The starting design is a nanobody that sits against a helical face of its target, a FRIGIDA-like protein from Trifolieae.

Target: MYLFYFLNGLINCEMFNFVKHLINRKQIVAAVRFSCAYNLDDKDHLVDMLREHVQNVKLICESSCKKTNSIEIKDKARDQEIASLGTVLQCISDNNLESTGQLHKEIDYRILELKAHKGN

Starting nanobody: QVQLVESGGGLVQAGGSLRLSCAASGFPISKGSTYWYRQAPGKEREWVAAILSASGSPEYADSVKGRFTISRDNAKNTVYLQMNSLKPEDTAVYYCYVFLYQEYWGQGTQVTVSA

Numbering runs sequentially along each chain, without antibody conventions. The binder's CDR2 loop meets target His104, Lys105, Asp108 and Tyr109, while CDR3 reaches from Ile82 to Ser93 and across to Ile111 and Lys115. Binder Tyr35 and Trp47 cover target Leu112.

All structures and outcomes here are computed predictions, judged at the interface rather than measured. Each round alters the baseline, the best binder so far.

Q: Binder Phe99, in CDR3, rests on target Ile82, Gly86 and Ile111. Would p.Phe99Val strengthen the grip?

A: No, the predicted grip is far weaker, and no reliable pose emerges. Glycine leaves room on a helix surface, and valine is probably too short to fill it.

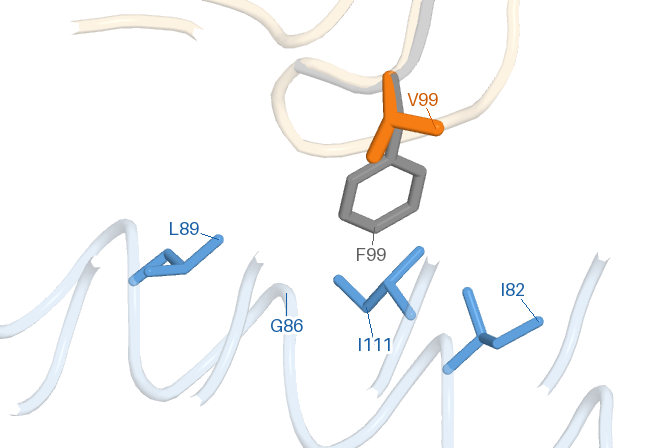
p.Phe99Val overlaid on the baseline pose near Ile82, Gly86 and Ile111, with the old side chain gray, the new one orange and target residues blue. Throughout, dashed lines are the polar contacts of just the one model drawn; the text goes by what most predictions agree on, which may be fewer bonds.

Q: Binder Glu59, in CDR2, hydrogen-bonds to target Tyr109 and packs against it and Leu112. Can p.Glu59Gln out-bind the baseline?

A: No, the prediction is a tie. Glutamine keeps only the Leu112 contact, so the hydrogen bond seems dispensable in this setting.

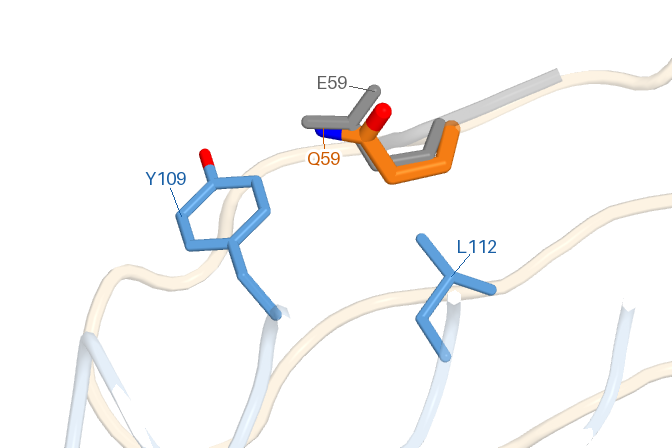
p.Glu59Gln beside target Tyr109 and Leu112.

Q: Binder Tyr101, in CDR3, lies on target Leu89 and Gln90 and hydrogen-bonds to Ser93. Would p.Tyr101His hurt binding?

A: Yes, it's predicted to hurt badly, leaving the binder's placement uncertain. The smaller, more polar ring probably cannot both cover the leucine and reach the serine.

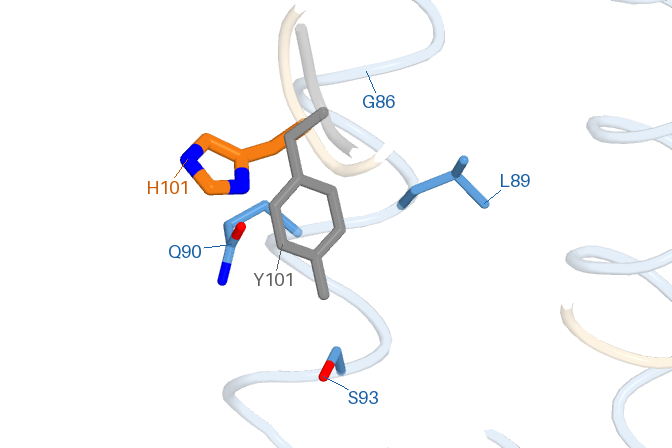
p.Tyr101His with target Leu89, Gln90 and Ser93.

Q: Binder Pro28, in CDR1, makes no steady contact. Suppose p.Pro28Thr were present. Would this be a poorer binder?

A: No, it is modelled as about equally good. Threonine also stays clear of the target, and although binder Leu52 picks up target Leu112, the baseline stands.

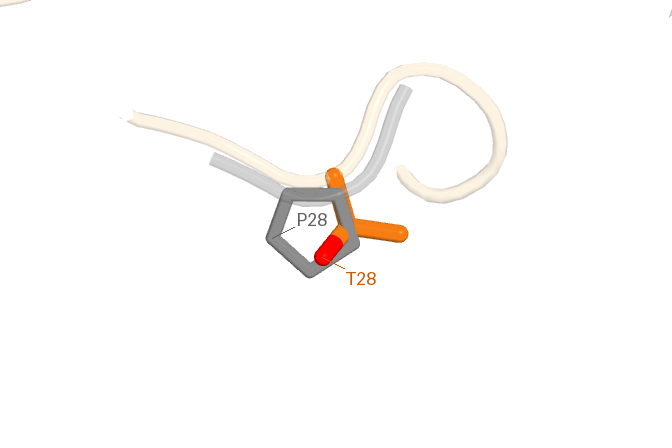
p.Pro28Thr, with no target residue close enough to draw.

Q: Binder Leu52, in CDR2, presses against target Asp108 and Tyr109. Would p.Leu52Tyr tighten the hold?

A: No, the computed hold loosens sharply, with no dependable pose. The bulky ring may crowd a spot where the loop lies close to the helix.

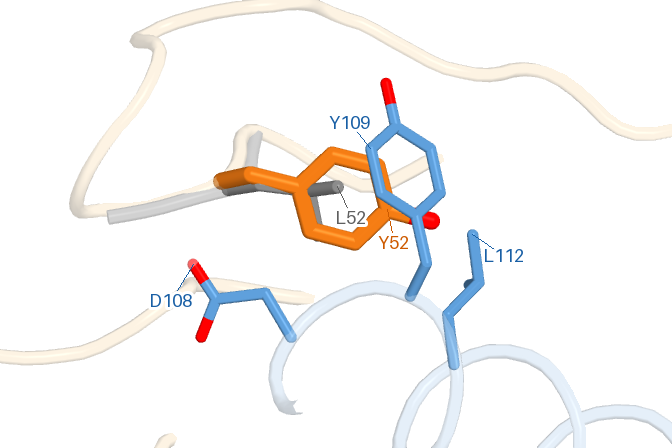
p.Leu52Tyr overlaid on the baseline pose near target Asp108, Tyr109 and Leu112.

Q: Binder Ser57 hydrogen-bonds to target Tyr109. Can p.Ser57Val beat the baseline?

A: No, they are predicted to finish level. Valine has no hydroxyl and only grazes Tyr109, while binder Leu52 gains contact with target Leu112. Either the bond is worth little or that packing makes up for it.

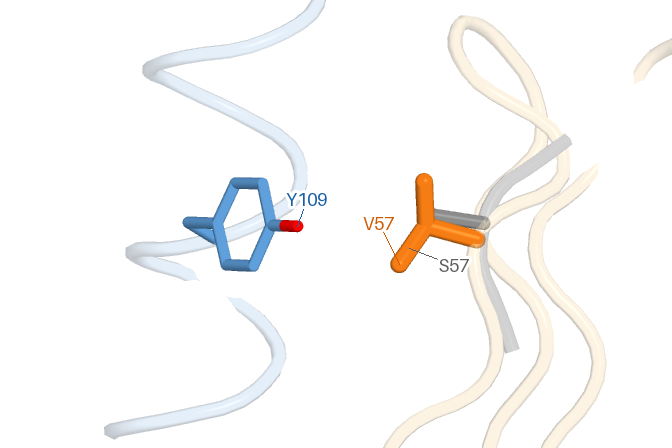
p.Ser57Val next to target Tyr109.

Q: Back to binder Phe99, on target Ile82, Gly86 and Ile111. Would p.Phe99Met harm how the nanobody sticks?

A: Yes, the predicted harm is large, and the model finds no convincing arrangement. Methionine is long and oily but flexible, which suggests this patch needs the flat, rigid ring as well.

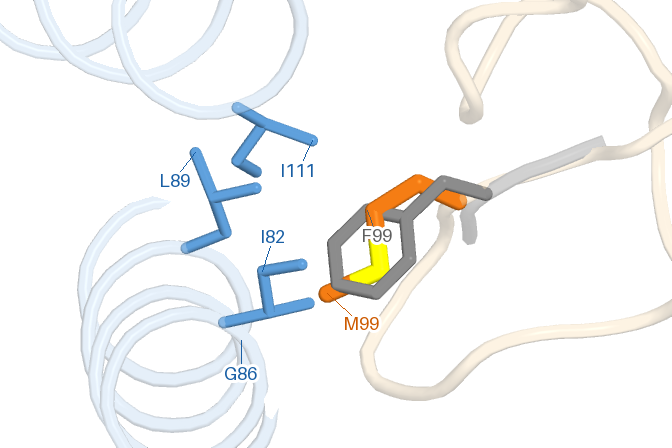
p.Phe99Met among target Ile82, Gly86, Leu89 and Ile111.

Q: Binder Ala54 nestles against target His104 and Lys105, its backbone hydrogen-bonded to Asp108. With p.Ala54Gln, would binding be poorer?

A: Yes, far poorer in the prediction, and the pose becomes doubtful. A long side chain probably pushes the loop away from the helix, straining that backbone bond.

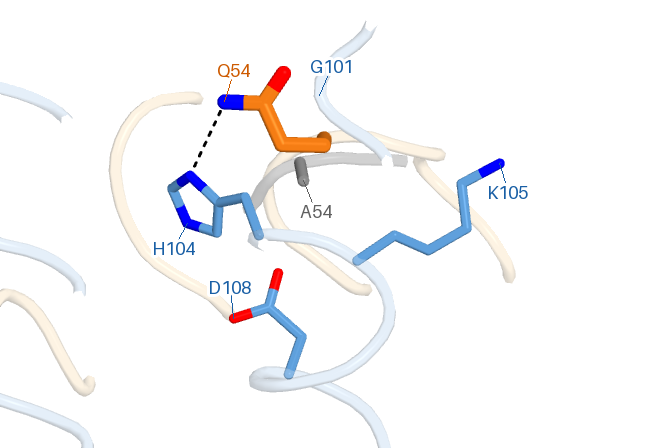
p.Ala54Gln near target His104, Lys105 and Asp108.

Q: Binder Ser53 hydrogen-bonds to target His104 and Asp108, and also holds Asp108 through its backbone. Would p.Ser53Gly strengthen binding?

A: No, modelled binding weakens greatly, and no trustworthy complex appears. Glycine removes the hydroxyl and adds flexibility, likely undoing a polar anchor.

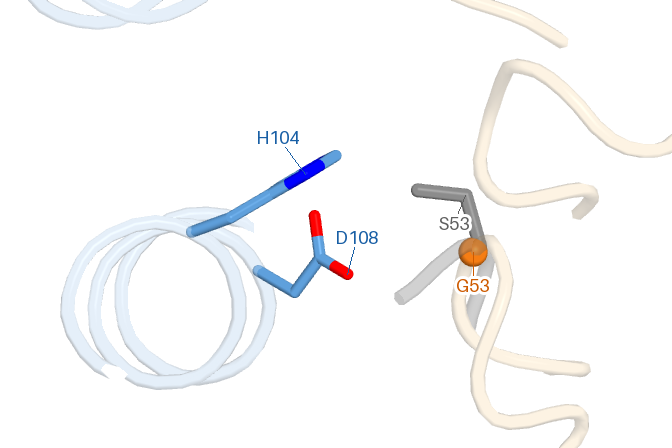
p.Ser53Gly overlaid on the baseline pose near target His104 and Asp108.

Q: Binder Ser55 leans on target Lys105, while its neighbour Gly56 has no steady partner. Can p.Ser55Asp/p.Gly56Asn outdo the baseline?

A: Yes, it is predicted to, and it becomes the baseline. Asp55 keeps the packing and adds a salt bridge to Lys105, while Asn56 makes no lasting contact. Elsewhere, binder Ser33 bonds to target Asp108, and at target Lys115, binder Tyr37 gains packing as Tyr97 loses a hydrogen bond. Charge pairing is a plausible cause, but neither change is tested alone.

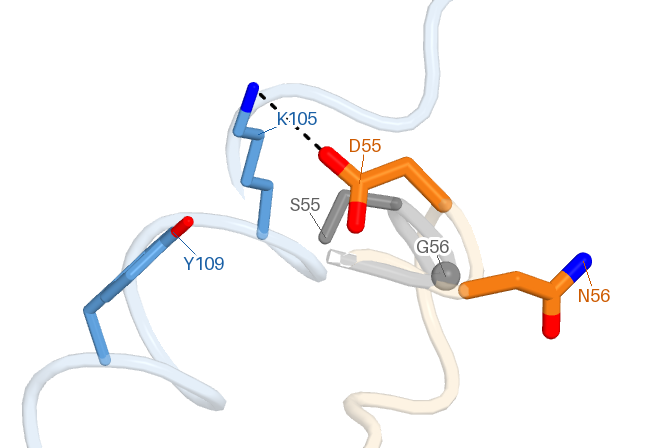
p.Ser55Asp/p.Gly56Asn with target Lys105 and Tyr109.

Q: Binder Pro58, in CDR2, has no stable contact with the target. Would p.Pro58Leu hurt?

A: No, it should actually help predicted binding, and it is carried forward. Leucine also stays off the target, though binder Glu103 now touches target Ile82. The contacts don't readily explain the gain; replacing a rigid proline may let the loop settle.

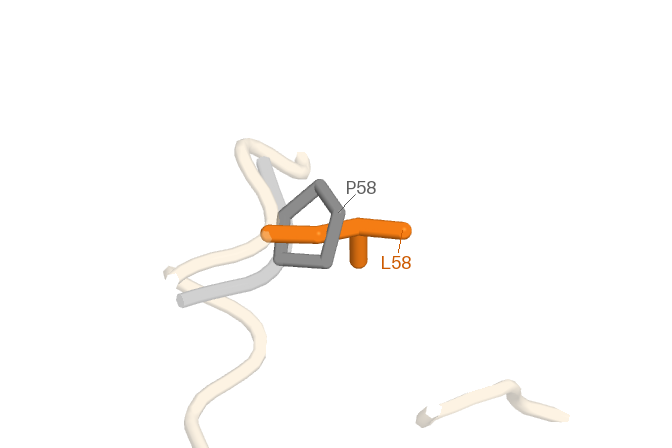
p.Pro58Leu, with no target residue within drawing range.

Q: Binder Glu59 still bonds to target Tyr109 and packs on it and Leu112. Suppose p.Glu59Gln were made on this baseline. Would it be a poorer binder?

A: Yes, a poorer one by prediction. Glutamine keeps both packing contacts but loses the hydrogen bond. The same change tied earlier, so its cost apparently depends on the surrounding loop.

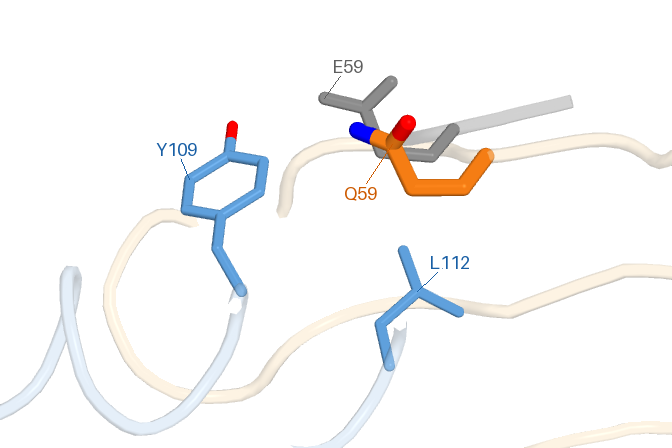
p.Glu59Gln alongside target Tyr109 and Leu112.

Q: Binder Phe99 now covers target Leu89 as well as Ile82, Gly86 and Ile111. Would p.Phe99Tyr improve the grip?

A: No, the computed grip is much weaker. Tyrosine hydrogen-bonds to the backbone of Ile82 and Gly86 but loses Leu89, and binder Glu103 leaves Ile82. Burying a hydroxyl in this snug, oily site probably costs more than the new bonds repay.

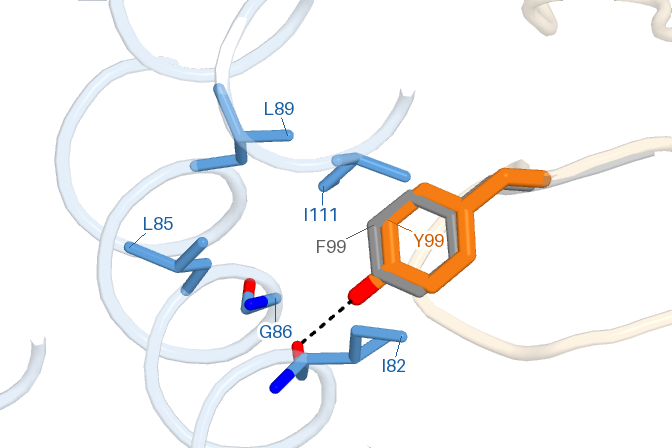
p.Phe99Tyr among target Ile82, Gly86, Leu89 and Ile111.

Q: Binder Pro28 remains away from the interface. Can p.Pro28Ala out-bind the baseline?

A: No, they tie in the model. Alanine, like threonine, finds no partner, so this position seems to matter little.

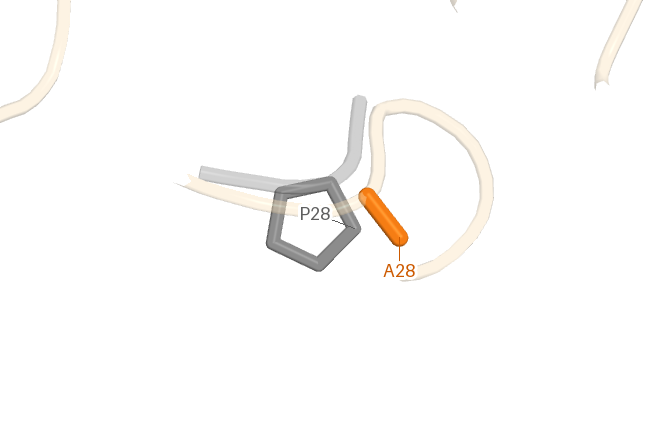
p.Pro28Ala, with no target residue near enough to show.

Q: Binder Tyr97, in CDR3, packs against target Lys115. Would p.Tyr97Val hurt how the nanobody sticks?

A: No, it is predicted to help greatly, giving a new baseline. Valine only brushes Lys115, but binder Tyr35 and Phe99 now pack on that lysine, and Trp47 gains target Ala116. Binder Glu103 also escapes the like charge of target Asp79, while the Ser33 bond to Asp108 and the Phe99 contact with Leu89 go. Removing the ring probably lets its neighbours close in.

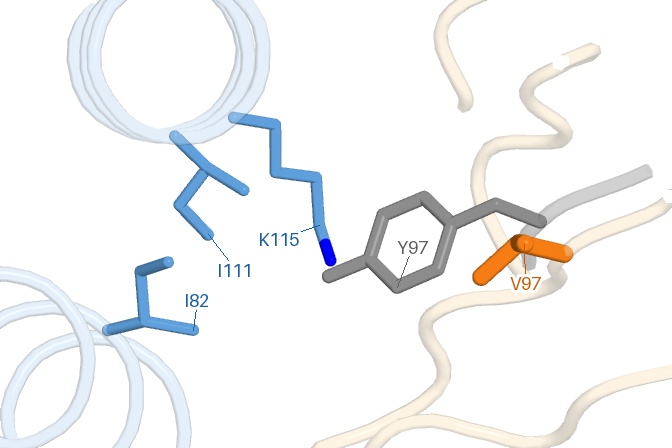
p.Tyr97Val near target Ile82, Ile111 and Lys115.

Q: Binder Asp55 forms a salt bridge with target Lys105, and binder Phe99 touches Ile82, Gly86, Ile111 and Lys115. Suppose p.Asp55Glu/p.Phe99Gln were present. Would binding be poorer?

A: Yes, it is expected to be poorer. Glu55 preserves the bridge. Gln99 hydrogen-bonds to Lys115 but gives up Ile82 and Gly86, and binder Tyr101 loses target Leu89 and Ser93. The missing ring is the likelier cause, though the changes are not separated.

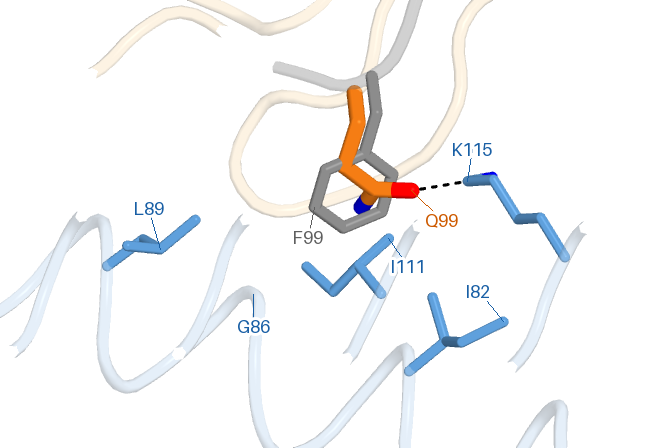
p.Phe99Gln with target Ile82, Gly86, Ile111 and Lys115.

Q: Binder Glu59 retains its bond to target Tyr109 and its packing on Tyr109 and Leu112. Would p.Glu59Lys strengthen the hold?

A: No, predicted binding stays roughly where it was, so glutamate remains. Lysine packs on both residues, but neither it nor binder Ser57 bonds to Tyr109. Acidity seems inessential here, and the contacts don't explain why lysine is tolerated when glutamine once cost something.

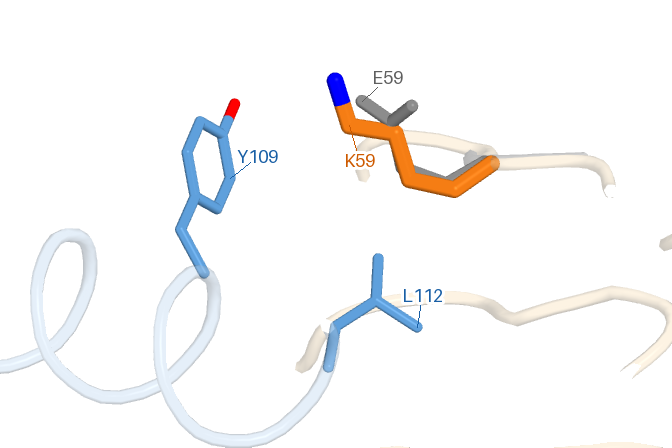
p.Glu59Lys beside target Tyr109 and Leu112.

The best design overall carries p.Ser55Asp/p.Gly56Asn/p.Pro58Leu/p.Tyr97Val. It is predicted to bind far better than the start, with a confidently modelled interface.

Final nanobody: QVQLVESGGGLVQAGGSLRLSCAASGFPISKGSTYWYRQAPGKEREWVAAILSADNSLEYADSVKGRFTISRDNAKNTVYLQMNSLKPEDTAVYYCVVFLYQEYWGQGTQVTVSA

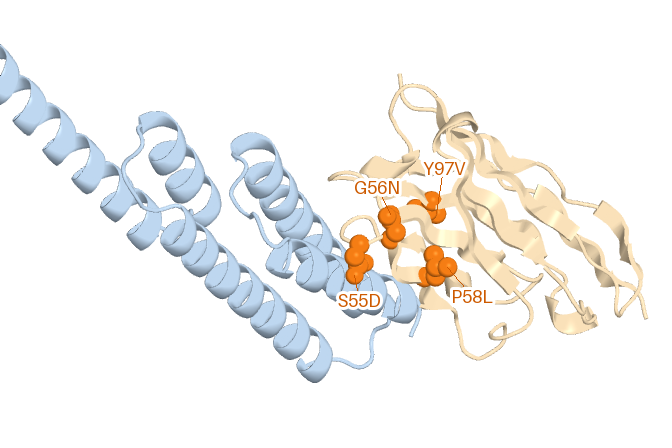
The final complex, with the target pale blue, the binder pale orange and side chains that differ from the start as orange spheres.

For this target, the predictions favor two CDR3 rings: Phe99 over the oily patch at target Ile82, Gly86 and Ile111, and Tyr101 spanning target Leu89 to Ser93. In CDR2 they favor a close fit around target His104 and Asp108, with binder Leu52 for moderate bulk, Ser53 for hydrogen bonds and Ala54 for its small size. Binder Asp55, facing target Lys105, is favored together with Asn56, as is leucine over proline at binder position 58.

Around target Leu112 and Lys115, they favor a compact valine at binder position 97, with binder Tyr35, Tyr37, Trp47 and Glu103 supplying the contacts. Binder positions 28 and 57 look tolerant, and 59 depends on context. The changes to avoid are extra bulk at binder positions 52 and 54, loss of the hydroxyl at 53, histidine at 101, and a smaller, more flexible or more polar side chain at 99, even one that adds hydrogen bonds.